Biochemist: Let's start with an antibody Fv against the DprA winged helix domain-containing protein from Chloroflexota. Residues are numbered straight along each chain shown.
Target sequence: MPRREWSRPFPEIKAQILRVLQTDTAHSSDTLVQATGLPFEDVISALRMLRHSGELDFEPEWAGEGVMSAAHNVRLREPNPSSQDH
Starting design, heavy and light chains: VH: QVQLQQSGAELVKPGASVKLSCKASGYTFTRYEMNWVRQRPEQGLEWIGWILPRFDVSQYNEKFKGKATLTTDTSSSTAYMQLSRLTSEDSAVYFCARNQGRNLFAYWGQGTLVTVSA VL: DIVMTQSPATLSVTPGDRVSLSCRASQSISNYLHWYQQKSHESPRLLIKYASQSVSGIPSRFSGSGSGSDFTLSINSVEPEDVGVYYCQNALSTSATFGAGTKLELK

Predicted complex (target, then binder):
């Protein structure tokens, strides 16, 4: 379910997350919060939306009853075209 | 070596538009965002915005929304900034800079002087 | 928005002096602060990253200290080529924000 009370427009939140992931280095929700400066709730909600849309993947950690407390191994599903050397 | 080579100085009339370029070499263009910074005469540094070449996604300083438009051409490893509806307040040196950390600008272009004169 | 305040606005020095330039953030930014030098008619040059970390190719006379909201750039023996403007940059926010700069000049 999309979150309705973003700290800023969702396209800006998405852009910040993609900014960090573009290097193809795996991240966690914690490293994304640190790298973007976005609120934790915005990062978690955006990651769920972007996974649902097929843009990225991660391994969720649940704090019970459908509450996601962390995301691990966050990475883009489509590789950066220039990341393949050789 | 990482290099950012910017286009030459521009002399333009009020109301016109200008498109500045920043050609990158020495690294994988699509792995890093490109930032743009303005410096008006005798003034400090003002962040304009950044673009992610991989995704064609930009974020702007609110002050420059509607003034600046960021684009890239990944086939030529070149970032562009179009400045529209120019006034004398837009006369400045414009830099491109590559972020390689948390707003860490380790590589800068040489700057492009834009002069807006009637 | 976090405001970056640099002081003094201008610092007149003699070669060999030890000098300190101040940068204060309106809110805590942890160690997310960078320092840049800009000489006349040049692009800015990164001097210090993340408050106190050295940058390859920068003379060892430049050092940074501080965390939270109060930061210092030190030059332990000023040389004539150090003339220029020094900027601190808030690196915590999603937008880059620069201080107004400190101009270093020779007496």
């Amino acid at each position: 379910m999309p979150r309705r009370e973003w700290s800023r427009p969702f396209p800006e939140i998405k852009a910040q997350i993609l900014r960090v992931l573009q290097t193809d280095t795996a991240h966690s929700s914690d490293t994304l919060v640190q790298a973007t400066g976005l609120p934790f709730e915005d990062v978690i909600s955006a990651l769920r939306m972007l996974r649902h849309s097929g843009e990225l993947d991660f391994e969720p950690e649940w704090a019970g009853e459908g509450v996601m407390s962390a995301a691990h191994n966050v990475r883009l599903r489509e590789p950066n075209p220039s990341s393949q050397d050789h | 070596q990482v290099q950012l080579q910017q286009s030459g100085a521009e002399l333009v009339k009020p109301g016109a538009s200008v498109k500045l370029s920043c050609k990158a070499s020495g690294y994988t263009f699509t792995r890093y965002e490109m930032n743009w910074v303005r410096q008006r005469p005798e003034q400090g540094l003002e962040w304009i915005g950044w673009i992610l070449p991989r995704f064609d996604v930009s974020q702007y300083n609110e002050k420059f929304k509607g003034k600046a438009t960021l684009t890239t051409d990944t086939s030529s490893s070149t970032a562009y900034m179009q400045l529209s509806r120019l006034t004398s307040e837009d006369s400045a040196v414009y830099f491109c800079a590559r972020n390689q950390g948390r707003n860490l600008f380790a590589y800068w272009g040489q700057g492009t002087l834009v002069t807006v004169s009637a | 928005d976090i405001v970056m305040t640099q002081s003094p606005a201008t610092l007149s020095v003699t070669p060999g002096d030890r000098v300190s330039l101040s940068c204060r953030a309106s809110q805590s930014i942890s160690n997310y602060l960078h320092w840049y030098q800009q000489k006349s008619h040049e692009s800015p040059r990164l001097l210090i990253k993340y408050a106190s970390q050295s940058v390859s190719g920068i003379p060892s006379r430049f050092s940074g200290s501080g965390s939270g909201s109060d930061f210092t750039l030190s030059i332990n023996s000023v040389e004539p080529e150090d003339v220029g403007v020094y900027y601190c940059q808030n690196a915590l926010s999603t937008s880059a924000t620069f201080g107004a700069g400190t101009k270093l000049e020779l007496k």
How does it sit?

Structural biologist: Mostly through its heavy chain. Heavy-chain Glu33 pairs with target Arg19, Trp50 and Leu52 rest beside that arginine, and Phe55 meets target Leu18 and Leu76. Arg54 reaches Asp24, while Arg102 lies by Ala35. The light chain adds Thr94 against Gln16. Everything here, structures and outcomes alike, comes from a prediction model, not from measurement.

Biochemist: Characterise the first design: in the heavy chain, glycine in place of Arg31, valine in place of Glu33 and phenylalanine in place of Leu52.

Structural biologist: Predicted binding suffers, and the starting design stays the running best. Arg31 only grazes Gln22, Thr23 and Asp24, but Glu33 has a salt bridge with Arg19, and Leu52 touches Leu18 and Arg19. The variant has no reliable modelled pose. Uncharged valine cannot keep the salt bridge, a likely part of the loss, though the three substitutions are not separated.

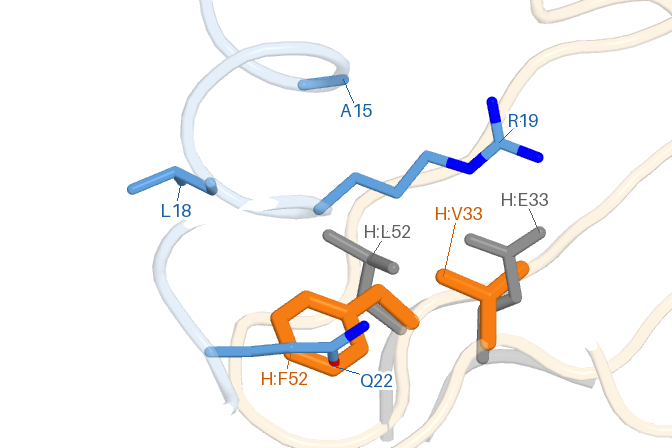
Heavy-chain phenylalanine in place of Leu52 and valine in place of Glu33, laid onto the earlier pose near target Ala15, Leu18, Arg19 and Gln22, with old side chains gray, new ones orange and target residues blue. These views use one predicted model apiece and draw its polar contacts as dashes; the description keeps to bonds found in a majority of the models.

Biochemist: Are tryptophan in place of Leu52, lysine in place of Arg54 and tyrosine in place of Arg102, all heavy-chain, deleterious?

Structural biologist: Yes, deleterious by prediction, so nothing is carried forward. Arg54 bonds to the backbone of Gln22 and forms a salt bridge with Asp24; Arg102 bonds to the backbone of Gln34 and lies against Ala35. Lysine keeps the positive charge, so charge alone doesn't account for the result. With no dependable pose, the culprit stays unknown.

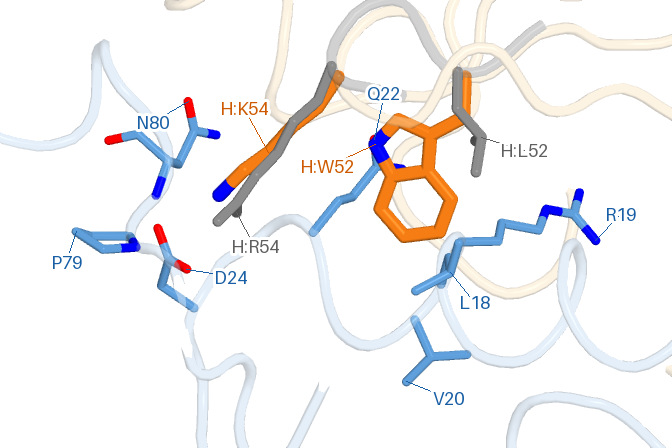
Heavy-chain lysine in place of Arg54 and tryptophan in place of Leu52, laid onto the earlier pose near target Leu18, Arg19, Val20, Gln22, Asp24, Pro79 and Asn80.

Biochemist: Should I prioritize the design with heavy-chain phenylalanine in place of Trp50, isoleucine in place of Val57 and tyrosine in place of Arg102?

Structural biologist: No particular reason; predicted binding is about unchanged, and the running best stays. Phe50 still touches Ala15 and Arg19, and Ile57 still touches Ala15. Tyr102 keeps Ala35 but loses the bond to Gln34. The first two swaps exchange one hydrophobic side chain for another, which probably explains how little moves.

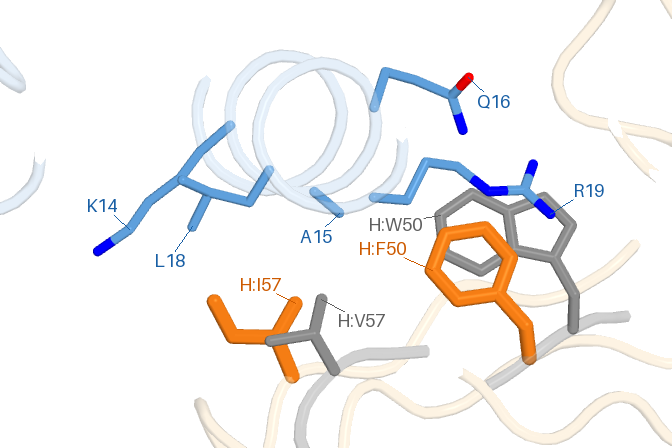
Heavy-chain phenylalanine in place of Trp50 and isoleucine in place of Val57, near target Lys14, Ala15, Gln16, Leu18 and Arg19.

Biochemist: Stronger or weaker: heavy-chain phenylalanine in place of Tyr32, proline in place of Leu52 and glycine in place of Arg102?

Structural biologist: Weaker, by prediction; the running best is unchanged. Tyr32 merely brushes Gln22, so the larger stakes are Leu52 against Leu18 and Arg19, and Arg102 at Gln34 and Ala35. Glycine has no side chain to replace the arginine's contacts, which may contribute. No trustworthy pose emerges, and the three effects can't be split.

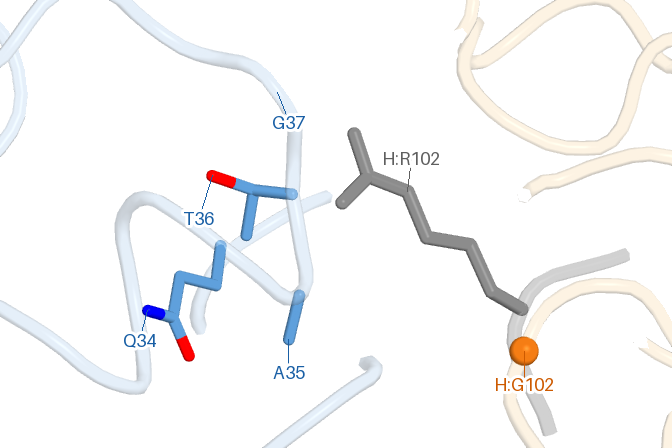
Heavy-chain glycine in place of Arg102, laid onto the earlier pose near target Gln34, Ala35, Thr36 and Gly37.

Biochemist: Does the binder attach better with heavy-chain lysine in place of Arg31, glycine in place of Leu52 and threonine in place of Gln59?

Structural biologist: No, it is predicted to attach less well, and the design is set aside. Lys31 preserves the charge of a residue that makes only marginal contact. Gly52 gives up the hydrophobic side chain facing Leu18, a plausible source of loss, and Gln59 starts with a hydrogen bond to Gln16. Again the modelled pose is unreliable and the blame shared.

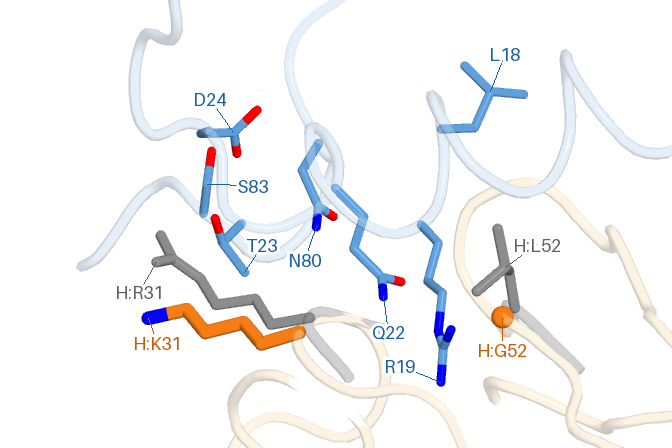
Heavy-chain lysine in place of Arg31 and glycine in place of Leu52, laid onto the earlier pose near target Leu18, Arg19, Gln22, Thr23, Asp24, Asn80 and Ser83.

Biochemist: Any penalty from heavy-chain leucine in place of Tyr32, aspartate in place of Glu33 and tryptophan in place of Leu52?

Structural biologist: None; it's a predicted bonus, and all three substitutions are carried forward. Asp33 keeps the salt bridge with Arg19 and adds a hydrogen bond to Gln22, where Leu32 now rests. Trp52 touches Leu18, Arg19, Gln22 and Leu76, its larger surface probably helping. The pose also shifts, taking Arg54 to the backbone of Arg77, so no single substitution earns the credit.

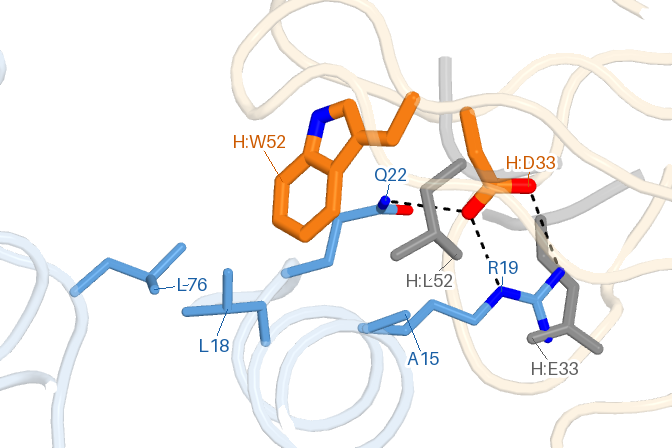
Heavy-chain tryptophan in place of Leu52 and aspartate in place of Glu33, near target Ala15, Leu18, Arg19, Gln22 and Leu76.

Biochemist: Next, characterise heavy-chain aspartate in place of Arg54, aspartate in place of Asn99 and glycine in place of Asn103.

Structural biologist: Predicted binding suffers badly; the running best holds. Arg54 bonds to the backbone of Arg77 and touches Pro79, Asn99 bonds to Gln22, and Asn103 bonds to Arg19. Aspartate reverses the charge at 54, and glycine cannot offer a side-chain bond at 103. Either could hurt, but the variant's pose is too uncertain to tell.

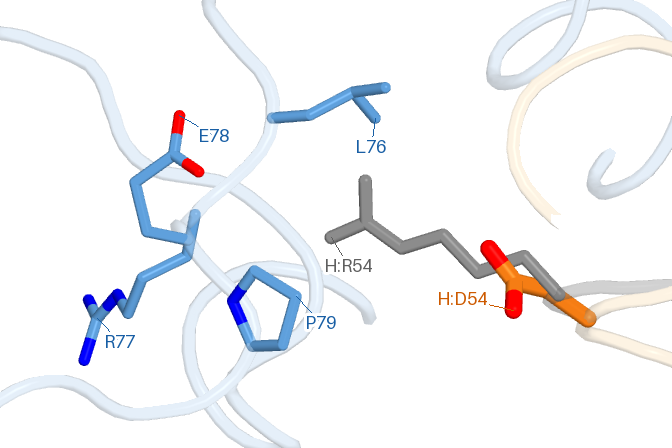
Heavy-chain aspartate in place of Arg54, laid onto the earlier pose near target Leu76, Arg77, Glu78 and Pro79.

Biochemist: And heavy-chain threonine in place of Asp33, glutamate in place of Arg54 and aspartate in place of Phe55: deleterious?

Structural biologist: Yes, severely so in the predictions, and none is kept. Threonine lacks the charge that Asp33 uses to pair with Arg19. Phe55 lies against Leu18, Glu55 and Leu76, a largely greasy setting that suits an aromatic ring better than a charged aspartate. That is inference, since the model finds no dependable pose and the substitutions came together.

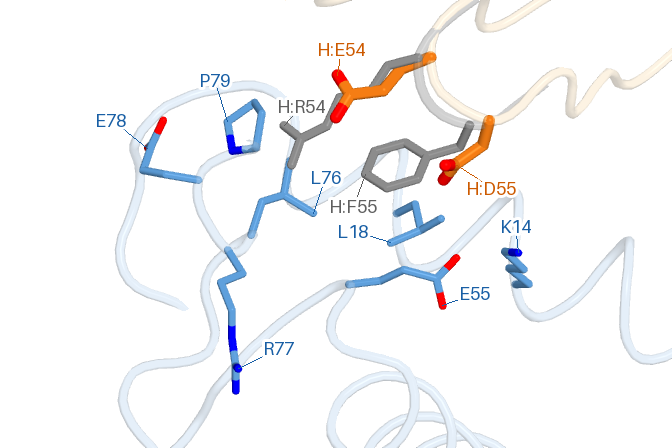
Heavy-chain aspartate in place of Phe55 and glutamate in place of Arg54, laid onto the earlier pose near target Lys14, Leu18, Glu55, Leu76, Arg77, Glu78 and Pro79.

Biochemist: Should I prioritize heavy-chain isoleucine in place of Leu32, phenylalanine in place of Trp50 and isoleucine in place of Val57?

Structural biologist: No, deprioritize it; binding is predicted to fall, and the running best stays. Phe50 retains Ala15 and Arg19, and Ile57 even adds Lys14. Ile32, however, only skims Gln22, and Asn99 loses its bond there. The weaker hold on Gln22 may matter, but the trio doesn't isolate it.

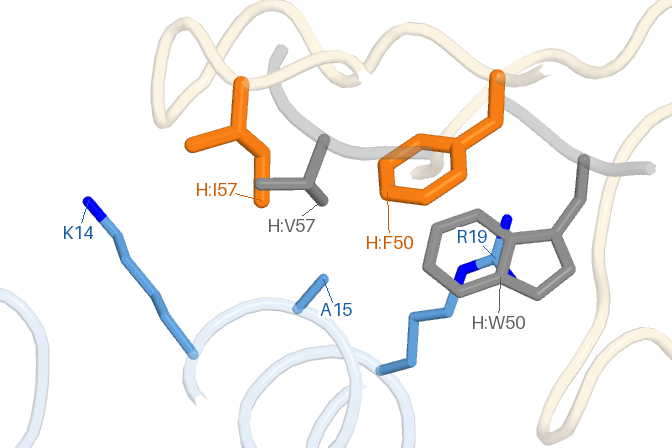
Heavy-chain phenylalanine in place of Trp50 and isoleucine in place of Val57, near target Lys14, Ala15 and Arg19.

Biochemist: Stronger or weaker: heavy-chain tyrosine in place of Gln100, with light-chain methionine in place of Leu92 and phenylalanine in place of Thr94?

Structural biologist: Neither; predicted binding is about equal, and the running best stays. Tyr100 rests on Thr23, and light-chain Phe94 extends from Gln16 and Arg19 to Val20 and Thr36, but loses a backbone bond to Arg19. Met92 still has only a glancing contact. The contacts don't say why the added surface brings no gain.

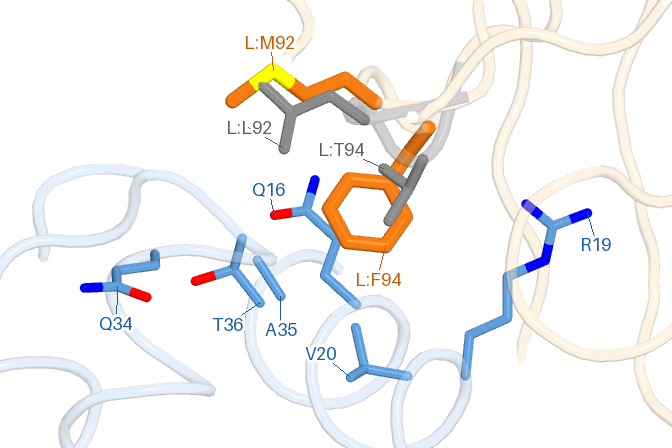
Light-chain phenylalanine in place of Thr94 and methionine in place of Leu92, near target Gln16, Arg19, Val20, Gln34, Ala35 and Thr36.

Biochemist: Does it attach better with heavy-chain methionine in place of Val57, and light-chain glutamine in place of Leu92 and threonine in place of Ser93?

Structural biologist: Yes, predicted to attach better, and all three are carried forward. Met57 touches Lys14 as well as Ala15, perhaps because its side chain is longer. Gln92 makes only light contact, and Thr93 no lasting one. The pose shifts too, with heavy-chain Gln100 now bonding to the backbone of Gln22, so the gain belongs to the set.

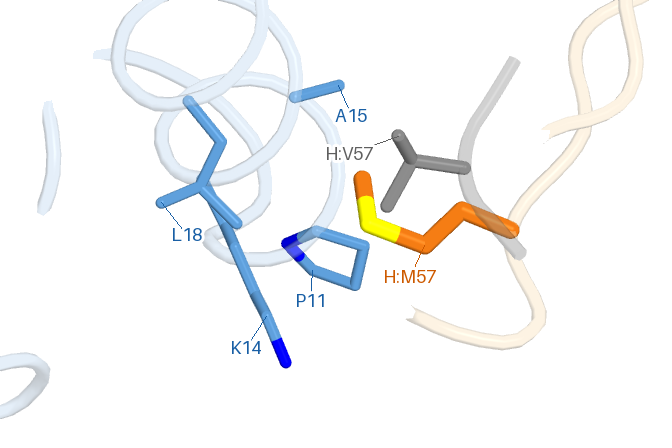
Heavy-chain methionine in place of Val57, near target Pro11, Lys14, Ala15 and Leu18.

Biochemist: Now a single substitution, heavy-chain valine in place of Arg102. Any penalty?

Structural biologist: None; it's a large predicted bonus, and Val102 is carried forward. Arg102 lies against Val20 and Ala35; valine keeps only Ala35. A small, uncharged side chain probably suits that nonpolar spot better than a charged one. Nearby, Asn35 gains a hydrogen bond to Arg19, and Asp33 a backbone bond to Gln22, while Asn99 and Gln100 lose theirs.

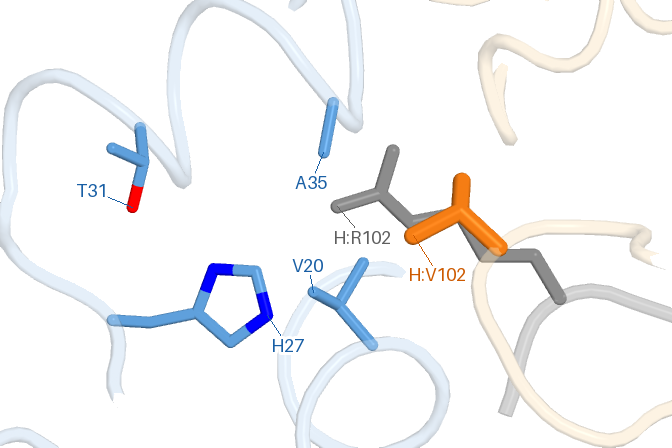
Heavy-chain valine in place of Arg102, near target Val20, His27, Thr31 and Ala35.

Biochemist: Characterise heavy-chain tyrosine in place of Asp33, asparagine in place of Arg54 and phenylalanine in place of Val102.

Structural biologist: Predicted binding suffers heavily, and the running best remains. Asp33 pairs with Arg19 and bonds to Gln22; Arg54 holds the backbone of Arg77 and a salt bridge with Glu78. Tyrosine and asparagine are both uncharged, so neither salt bridge can survive, a likely cause. Phe102 may add to the harm, but the pose is unreliable.

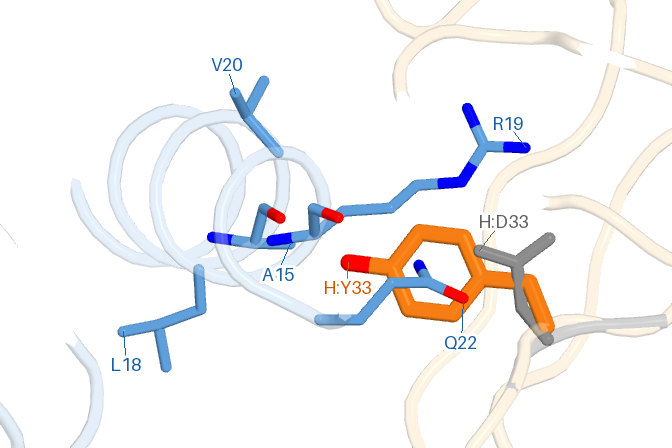
Heavy-chain tyrosine in place of Asp33, laid onto the earlier pose near target Ala15, Leu18, Arg19, Val20 and Gln22.

Biochemist: Is heavy-chain glutamine in place of Trp50, with light-chain isoleucine in place of Gln92 and asparagine in place of Thr94, deleterious?

Structural biologist: Yes, strongly so by prediction; none is kept. Gln50 bonds to Arg19 but leaves Ala15. Ile92 keeps Ala35 yet loses the bond to the backbone of Gln34, which its hydrocarbon side chain cannot make. Asn94 retains Gln16 but gives up Arg8, Leu38 and its bonds with Thr36. The losses arrive together, so their shares are unknown.

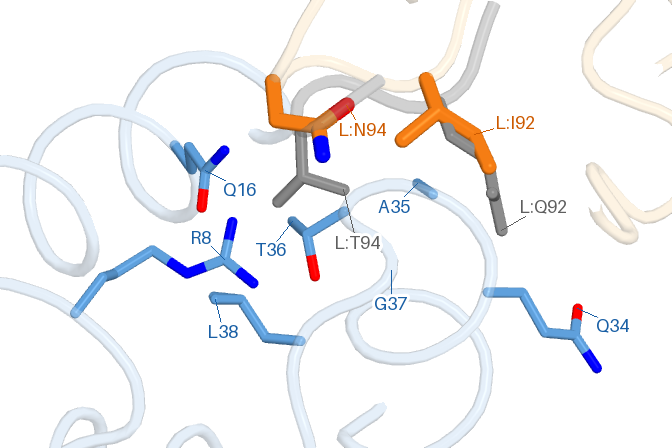
Light-chain asparagine in place of Thr94 and isoleucine in place of Gln92, near target Arg8, Gln16, Gln34, Ala35, Thr36, Gly37 and Leu38.

Biochemist: Should I prioritize heavy-chain glycine in place of Arg54, on its own?

Structural biologist: No, deprioritize it; predicted binding falls, and Arg54 stays. Glycine has no side chain to replace the salt bridge with Glu78 or the bond to the backbone of Arg77, which likely explains the loss. Phe55 also leaves Leu18. Arg31 gains a salt bridge with Asp24, evidently not enough to compensate.

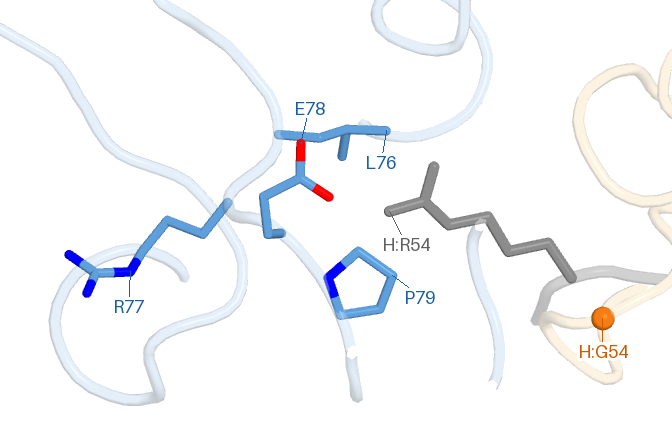
Heavy-chain glycine in place of Arg54, near target Leu76, Arg77, Glu78 and Pro79.

Biochemist: And light-chain phenylalanine in place of Thr93, also alone: stronger or weaker?

Structural biologist: Weaker, by prediction, so Thr93 stays. Threonine touches Gln16 and shares a backbone-to-backbone bond with Ala35. Phenylalanine moves to Arg8 and Thr36 and loses both, while neighbouring Ser30, Gln92 and Thr94 each drop a contact. Its bulk probably disturbs this stretch.

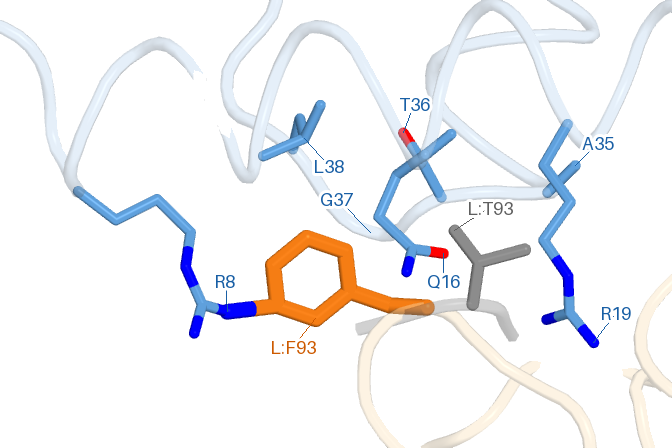
Light-chain phenylalanine in place of Thr93, near target Arg8, Gln16, Arg19, Ala35, Thr36, Gly37 and Leu38.

Biochemist: So which design finishes as the overall best?

Structural biologist: The one with heavy-chain Leu32, Asp33, Trp52, Met57 and Val102, and light-chain Gln92 and Thr93. It is predicted to bind far better than the starting design.
Final design, heavy and light chains: VH: QVQLQQSGAELVKPGASVKLSCKASGYTFTRLDMNWVRQRPEQGLEWIGWIWPRFDMSQYNEKFKGKATLTTDTSSSTAYMQLSRLTSEDSAVYFCARNQGVNLFAYWGQGTLVTVSA VL: DIVMTQSPATLSVTPGDRVSLSCRASQSISNYLHWYQQKSHESPRLLIKYASQSVSGIPSRFSGSGSGSDFTLSINSVEPEDVGVYYCQNAQTTSATFGAGTKLELK

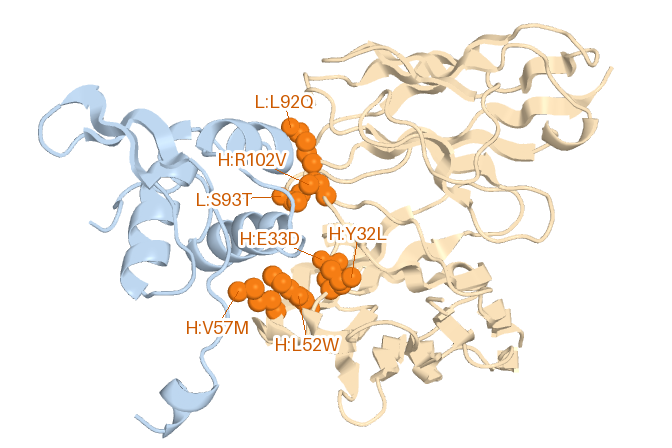
The whole final complex, with the target pale blue, the binder pale orange and the side chains that differ from the start shown as orange spheres.

Biochemist: What does this target want from a binder?

Structural biologist: The predictions favor a heavy chain centred on target Arg19. Position 33 wants an acid: aspartate sits in the best design, and every uncharged replacement falls within a losing set. Position 54 wants arginine; glycine alone weakens predicted binding, and lysine, asparagine and both acids appear only in losing sets.

Around Leu18 and Leu76, keep Phe55 and a broad Trp52, though tryptophan at 52 appears in one losing set as well as the winning one. At 50, an aromatic ring looks sensible: phenylalanine gives mixed results in company, and glutamine appears in a heavy loss. Met57 suits Lys14 and Ala15, but its own share is untested.

Beside Ala35, heavy-chain position 102 has the clearest lesson: compact, uncharged valine far outdoes arginine. Glycine and phenylalanine there occur only in losing sets, and tyrosine is even at best. On the light chain, keep Thr93 small, and favor Gln92 and Thr94, more tentatively, for their bonds around Gln34 and Thr36. Above all, avoid losing the charges facing Arg19 and Glu78, placing a charge where Phe55 sits, or crowding light-chain position 93.